The target is the archaeal hydrogenase maturation factor HypA.

Target sequence: MHEFSVMGQIVDSILEEAKKRQATKVESVDLELGDYTMLGEEQLRFAFQVLTKDTILANAALNVKHLKGRVKCRCGYDGNVPVGDDTLHKIAPILECPKCKGAAEIVEGRECIVRNIRMVVPDV

Starting binder sequence: QKILNLDFYWKLKKFSEEIYLKRRGKILIKVRKFLEEMKEEIKKAGGGEKEELEELLEIYEGIVEEEEEEFEEELEEYEEEYLNN

All structures here, and all gains, losses and ties in binding, are computed rather than measured.

The first design applies p.Phe8Glu + p.Lys13Gln to the starting binder and is predicted to impair binding. Binder loop residue Phe8 originally lies against target Ser13, Glu17, Val114 and Ile117, while the backbone of binder Lys13 hydrogen-bonds to target Gln9. The variant cannot be placed reliably, but a carboxylate plausibly suits this partly hydrophobic, partly acidic patch poorly.

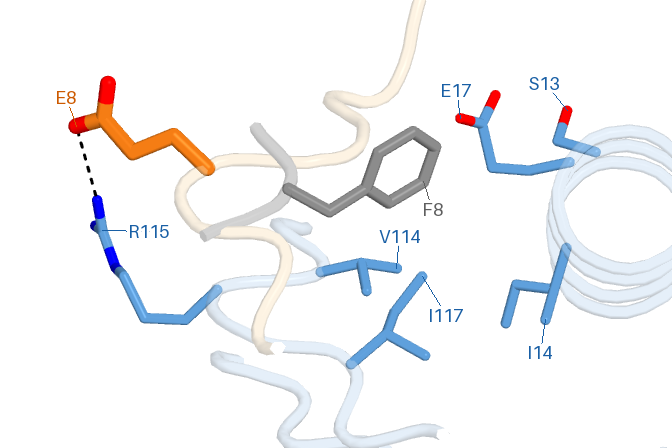
Binder p.Phe8Glu, with the old side chain gray, the new one orange, and target residues including Ser13, Glu17, Val114 and Ile117 blue. The close-ups each come from a single predicted structure, whose polar contacts are dashed; only those that persist from model to model count as bonds in the text.

With p.Leu12Ile + p.Ile27Pro, predicted binding is weaker than for the start. Binder Leu12 normally touches target Val6 and Gln9, and Ile27, in the binder's first helix, meets target Phe4 and Leu51. No dependable model shows the new contacts. Proline may distort the helix, although its effect is not isolated.

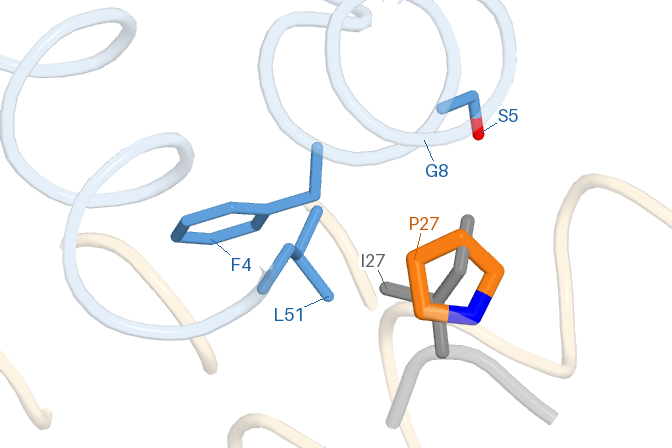
Binder p.Ile27Pro beside target Phe4, Ser5, Gly8 and Leu51.

The substitution p.Glu70Met leaves predicted binding about the same. In the binder's second helix, Glu70 hydrogen-bonds to the backbone of target Met1, whereas methionine finds no lasting partner. That bond appears dispensable, and the start remains the best design so far.

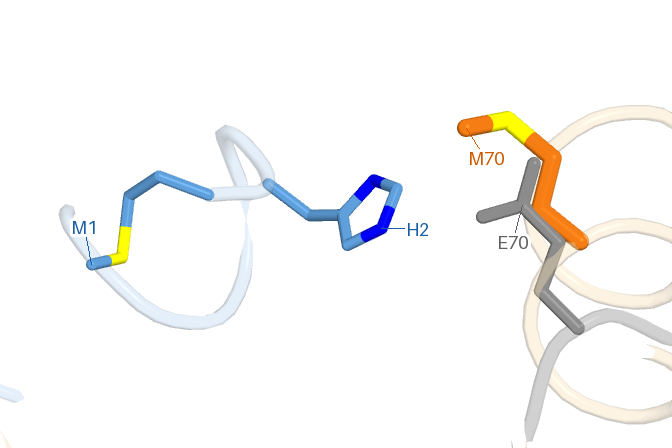
Binder p.Glu70Met near target Met1 and His2.

The modelled interaction is essentially unchanged by p.Lys13Ile, which is not kept. This binder loop position hydrogen-bonds to target Gln9 through its backbone, and isoleucine preserves the bond, probably explaining the tolerance.

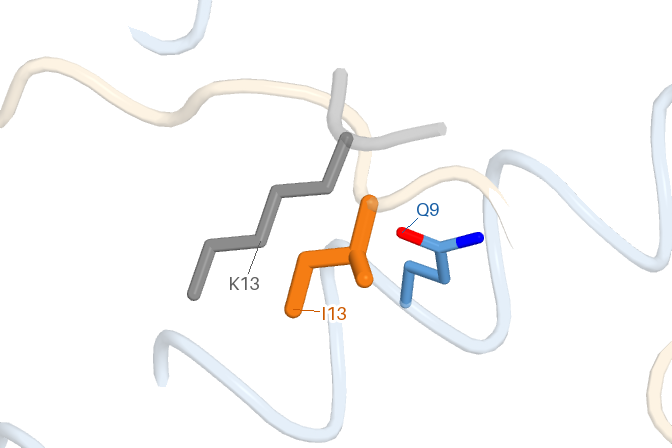
Binder p.Lys13Ile next to target Gln9.

Combining p.Trp10Leu + p.Phe34Leu + p.Tyr60Trp makes the modelled interaction far weaker. In the start, binder Trp10 covers target Gln9, Ile10, Ser13 and Val114, while binder Phe34 and Tyr60 converge from separate helices on target Phe46 and Gln49. The variant has no trustworthy bound arrangement. Altering aromatic contacts at both patches may be too disruptive, but no single substitution can be blamed.

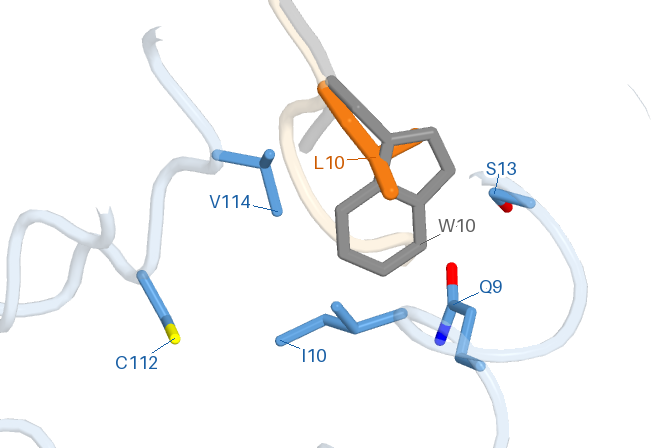
Binder p.Trp10Leu among target Gln9, Ile10, Ser13 and Val114.

The pair p.Trp10Phe + p.Val31Ala is predicted to improve binding and gives the new best design so far. Binder Phe10 keeps tryptophan's packing partners without its hydrogen bonds to target Ser13 and Val114, and binder Ala31, in the first helix, still touches target Phe4 and Val50. Contacts appear from binder Leu6, Leu35 and Ile63 to target Ile117, Phe46 and Gln43, respectively. Smaller side chains may let the surfaces settle together, though either substitution could be responsible.

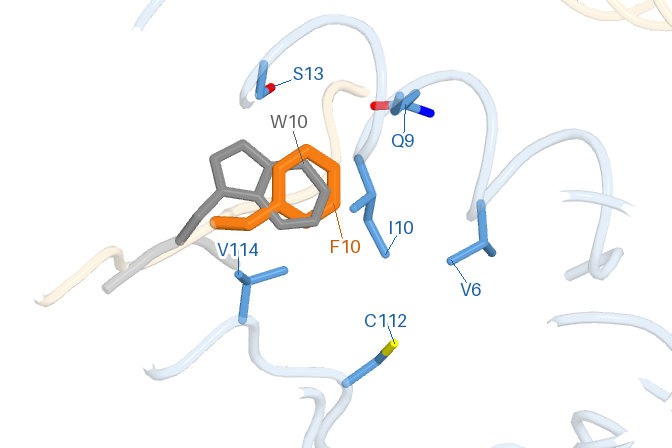
Binder p.Trp10Phe among target Gln9, Ile10, Ser13 and Val114.

Adding p.Glu37Tyr has no clear effect on predicted binding, so it is set aside. Glu37, in the binder's first helix, forms a salt bridge with target Lys53, and tyrosine rests against that lysine instead. One kind of contact may compensate for the other.

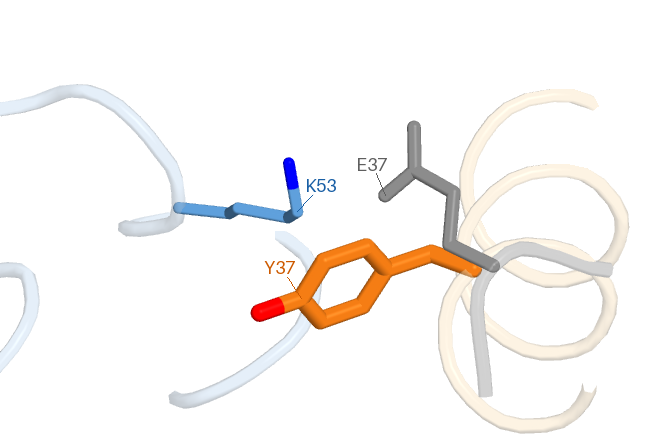
Binder p.Glu37Tyr beside target Lys53.

With p.Ile3Val + p.Arg23Pro, predicted binding is much weaker. On the binder's strand, Val3 retains isoleucine's contact with target Arg118. Binder Pro23, however, gives up arginine's salt bridge to target Asp12, and binder Lys13 and Phe15 lose their hold on target Gln9. The lost charge pair and a proline within the first helix are likely causes, though neither is tested alone.

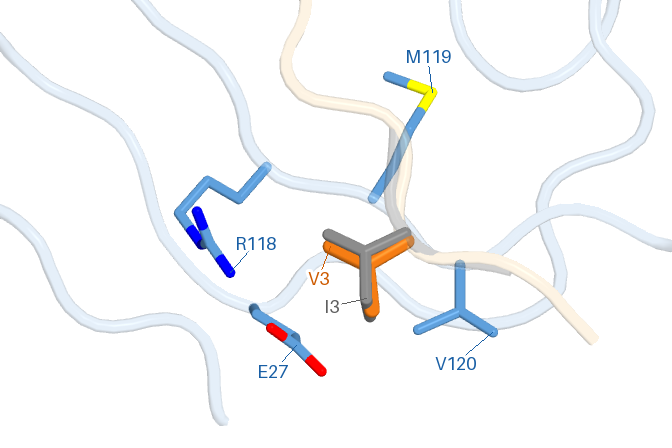
Binder p.Ile3Val near target Glu27, Arg118 and Val120.

At the binder's N-terminus, p.Gln1Asn is neutral for predicted binding and is not retained. The shorter amide loses a hydrogen bond to target Thr24 but keeps the contact with target Val120 and the backbone bond to target Asp123, suggesting that the lost bond adds little.

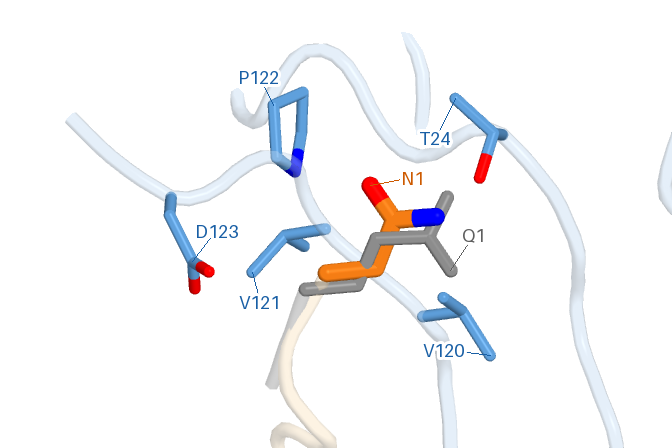
Binder p.Gln1Asn near target Thr24, Val120 and Asp123.

On its own, p.Phe34Glu is predicted to impair binding. The ring of binder Phe34 spans target Phe46, Gln49, Val50 and Lys53. Glutamate hydrogen-bonds to Gln49, pairs with Lys53 and still touches Val50, but both it and binder Ile63 lose contact with target Phe46. The new polar bonds apparently cannot replace hydrophobic packing around that target ring.

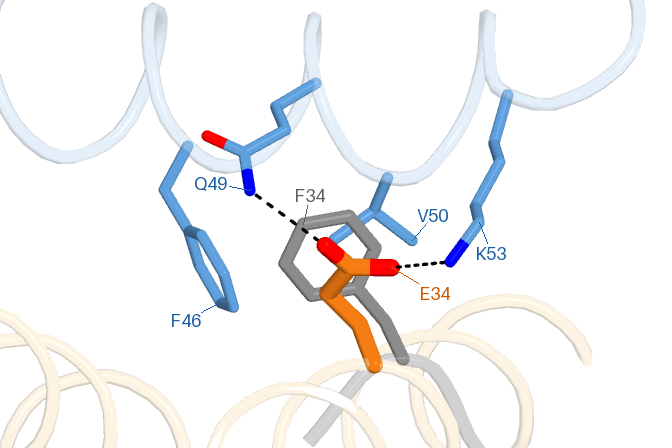
Binder p.Phe34Glu facing target Phe46, Gln49, Val50 and Lys53.

The modelled interaction gets stronger with p.Leu6Val + p.Leu12Pro + p.Leu28Ile, and all three are carried forward. On the binder's strand, Val6 keeps the backbone bond to target Ile117 and the contact with target Arg21, while its other packing moves from target Glu17 and Ile117 to Met119. Binder Pro12 only grazes target Val6 and Gln9, which leucine lay against, and binder position 28 has no stable contact before or after. Proline might stiffen the loop, but the contacts do not readily explain the gain.

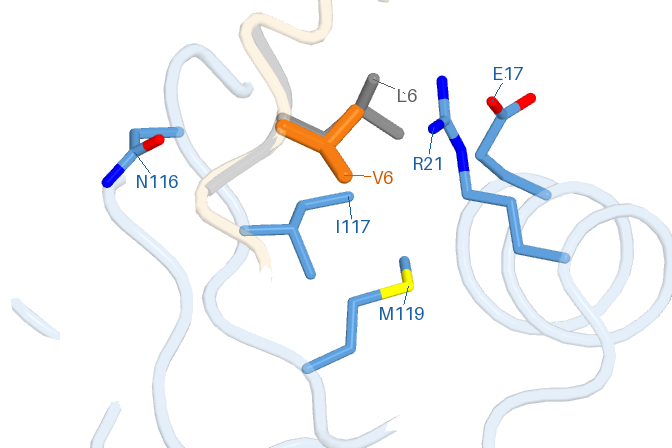
Binder p.Leu6Val among target Glu17, Arg21, Ile117 and Met119.

Predicted binding is weaker after p.Tyr9Ala + p.Phe34Gln. Binder Tyr9 leans on target Ile113, which alanine hardly reaches. Binder Gln34 stays against target Val50 and Lys53 and hydrogen-bonds to the Val50 backbone, but leaves target Phe46 and Gln49. Losing Phe46 echoes the glutamate result, although removing the tyrosine may also contribute.

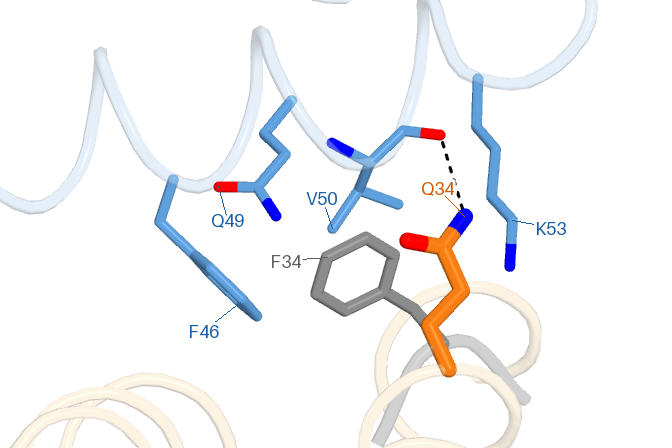
Binder p.Phe34Gln facing target Phe46, Gln49, Val50 and Lys53.

In the binder's first helix, p.Arg24Leu is predicted to improve binding, making this the best design so far. Arginine touches target His2, whereas leucine reaches both His2 and target Phe4, and binder Glu67 gains a hydrogen bond to that histidine. The gain belongs to this substitution alone, probably because a compact nonpolar side chain suits the phenyl ring better than a long, charged one.

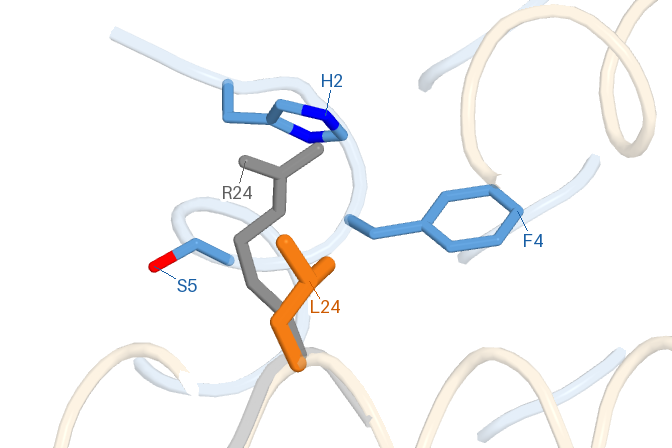
Binder p.Arg24Leu beside target His2, Phe4 and Ser5.

With p.Phe10Leu + p.Ile28Tyr + p.Ala31Ile, the modelled interaction gets far weaker. Binder Leu10 still contacts target Ile10 and Val114 but trades target Gln9 for Ser13. Binder Tyr28 loses the contact that Ile28 now makes with target Phe4, and binder Ile31 keeps Phe4 while losing target Phe46 and Val50. Extra bulk may push the first helix away, and the missing ring at binder position 10 may add to the cost.

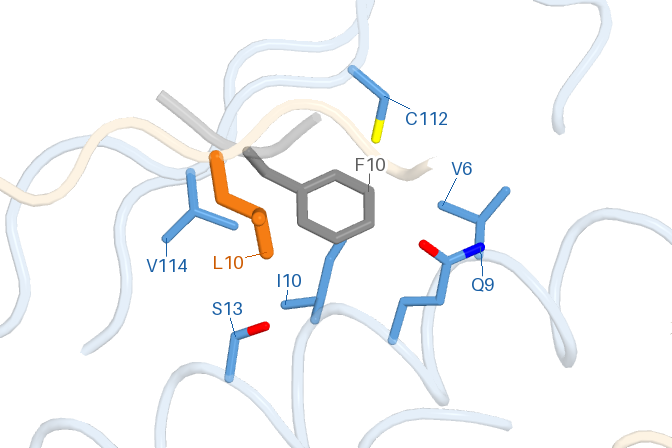
Binder p.Phe10Leu among target Gln9, Ile10, Ser13 and Val114.

The combination p.Asn5Asp + p.Glu67Lys + p.Glu74Asp leaves predicted binding level with the best design so far. Binder Asp5 exchanges contact with target Asn116 for a salt bridge to target Arg118. Binder Lys67 turns a like-charge approach to target Glu3 into a salt bridge and hydrogen-bonds to target Gln43 instead of His2, while binder Asp74 loses a marginal contact with that histidine. The new charge pairs bring no evident net benefit, perhaps because lost contacts and the cost of shedding water offset them.

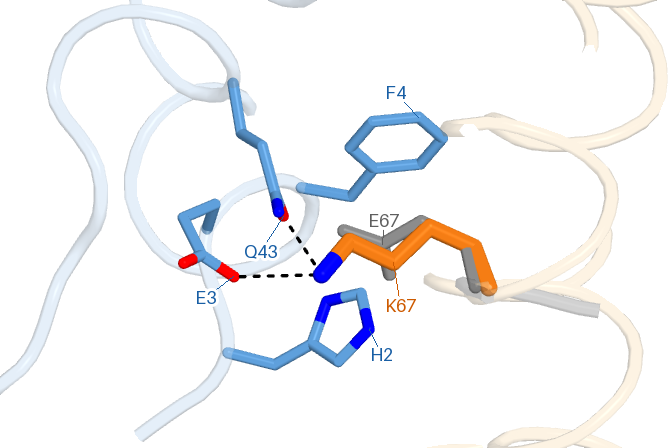
Binder p.Glu67Lys near target His2, Glu3, Phe4 and Gln43.

Predicted binding holds steady with p.Glu70Ile, which is not adopted. Binder Glu70 now both touches and hydrogen-bonds to target His2, and isoleucine keeps only the packing. As with methionine earlier, a hydrogen bond from this position seems unnecessary.

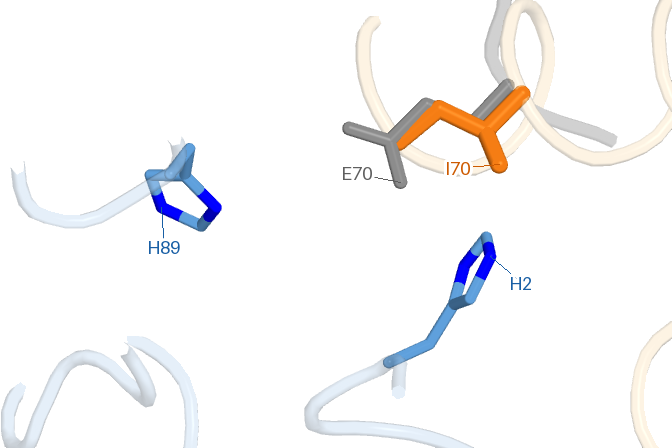
Binder p.Glu70Ile near target His2 and His89.

The substitution p.Ile3Thr makes no appreciable difference to the modelled interaction, so the binder keeps Ile3. Both side chains lie against target Arg118, and both are beta-branched, a strand-friendly shape that may matter more here than polarity.

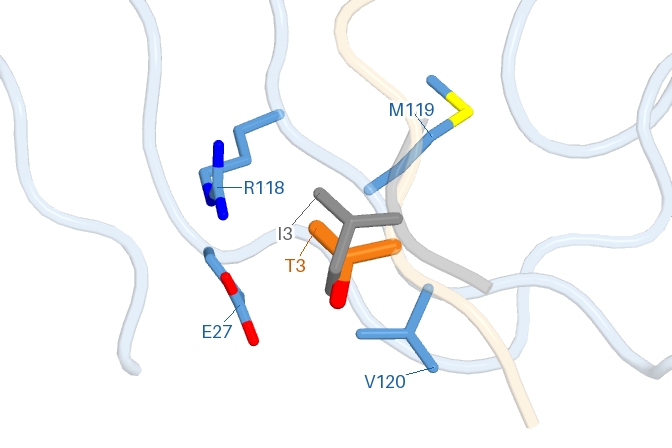
Binder p.Ile3Thr near target Glu27, Arg118 and Val120.

Together, p.Glu67Lys + p.Glu70Ile leave predicted binding about where it is, and neither is kept. Binder Lys67 again pairs with target Glu3 and hydrogen-bonds to target Gln43, but neither it nor binder Ile70 maintains contact with target His2. The gains and losses may simply cancel.

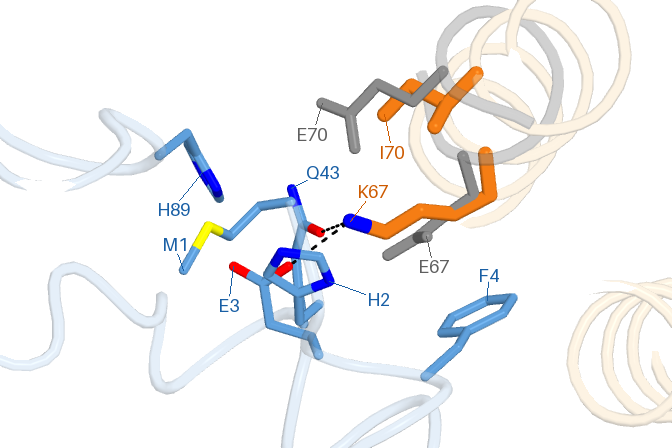
Binder p.Glu67Lys + p.Glu70Ile near target His2, Glu3, Phe4 and Gln43.

The best design overall carries p.Leu6Val + p.Trp10Phe + p.Leu12Pro + p.Arg24Leu + p.Leu28Ile + p.Val31Ala. Its predicted binding is far stronger than that of the start, and its interface is modelled with confidence.

Final binder sequence: QKILNVDFYFKPKKFSEEIYLKRLGKIIIKARKFLEEMKEEIKKAGGGEKEELEELLEIYEGIVEEEEEEFEEELEEYEEEYLNN

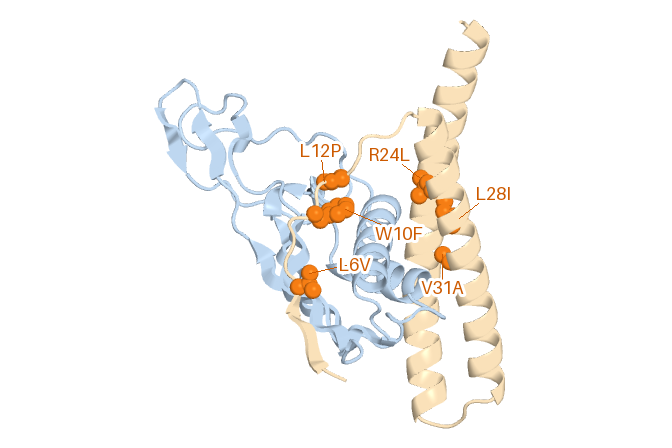
The whole final complex, with the target pale blue, the binder pale orange and side chains that differ from the start as orange spheres.

The predictions favor a binder that engages HypA through a strand, a loop and a pair of helices. The strand uses the backbone of binder positions 2, 4 and 6 to pair with target Val121, Met119 and Ile117. The loop does best with aromatic residues, placing binder Phe8 and Phe10 across target Ile10, Ser13, Val114 and Ile117. The helices cover target Phe4, Phe46 and Val50 with a largely nonpolar face: leucine at binder position 24, isoleucine at 27 and 28, a small alanine at 31 and phenylalanine at 34, supported by binder Tyr60 and Ile63. Binder Arg23 supplies a salt bridge to target Asp12. Of these preferences, only Leu24 and Phe34 rest on single substitutions, and the others are inferred from combined changes or contacts.

The predictions argue against a polar residue at binder position 34 and, less directly, against proline in the first helix, added bulk at 28 and 31, and removing rings from 8 through 10. Binder positions 1, 3, 5, 13, 37, 67, 70 and 74 tolerate the changes tried, and the salt bridges added among them bring no predicted gain.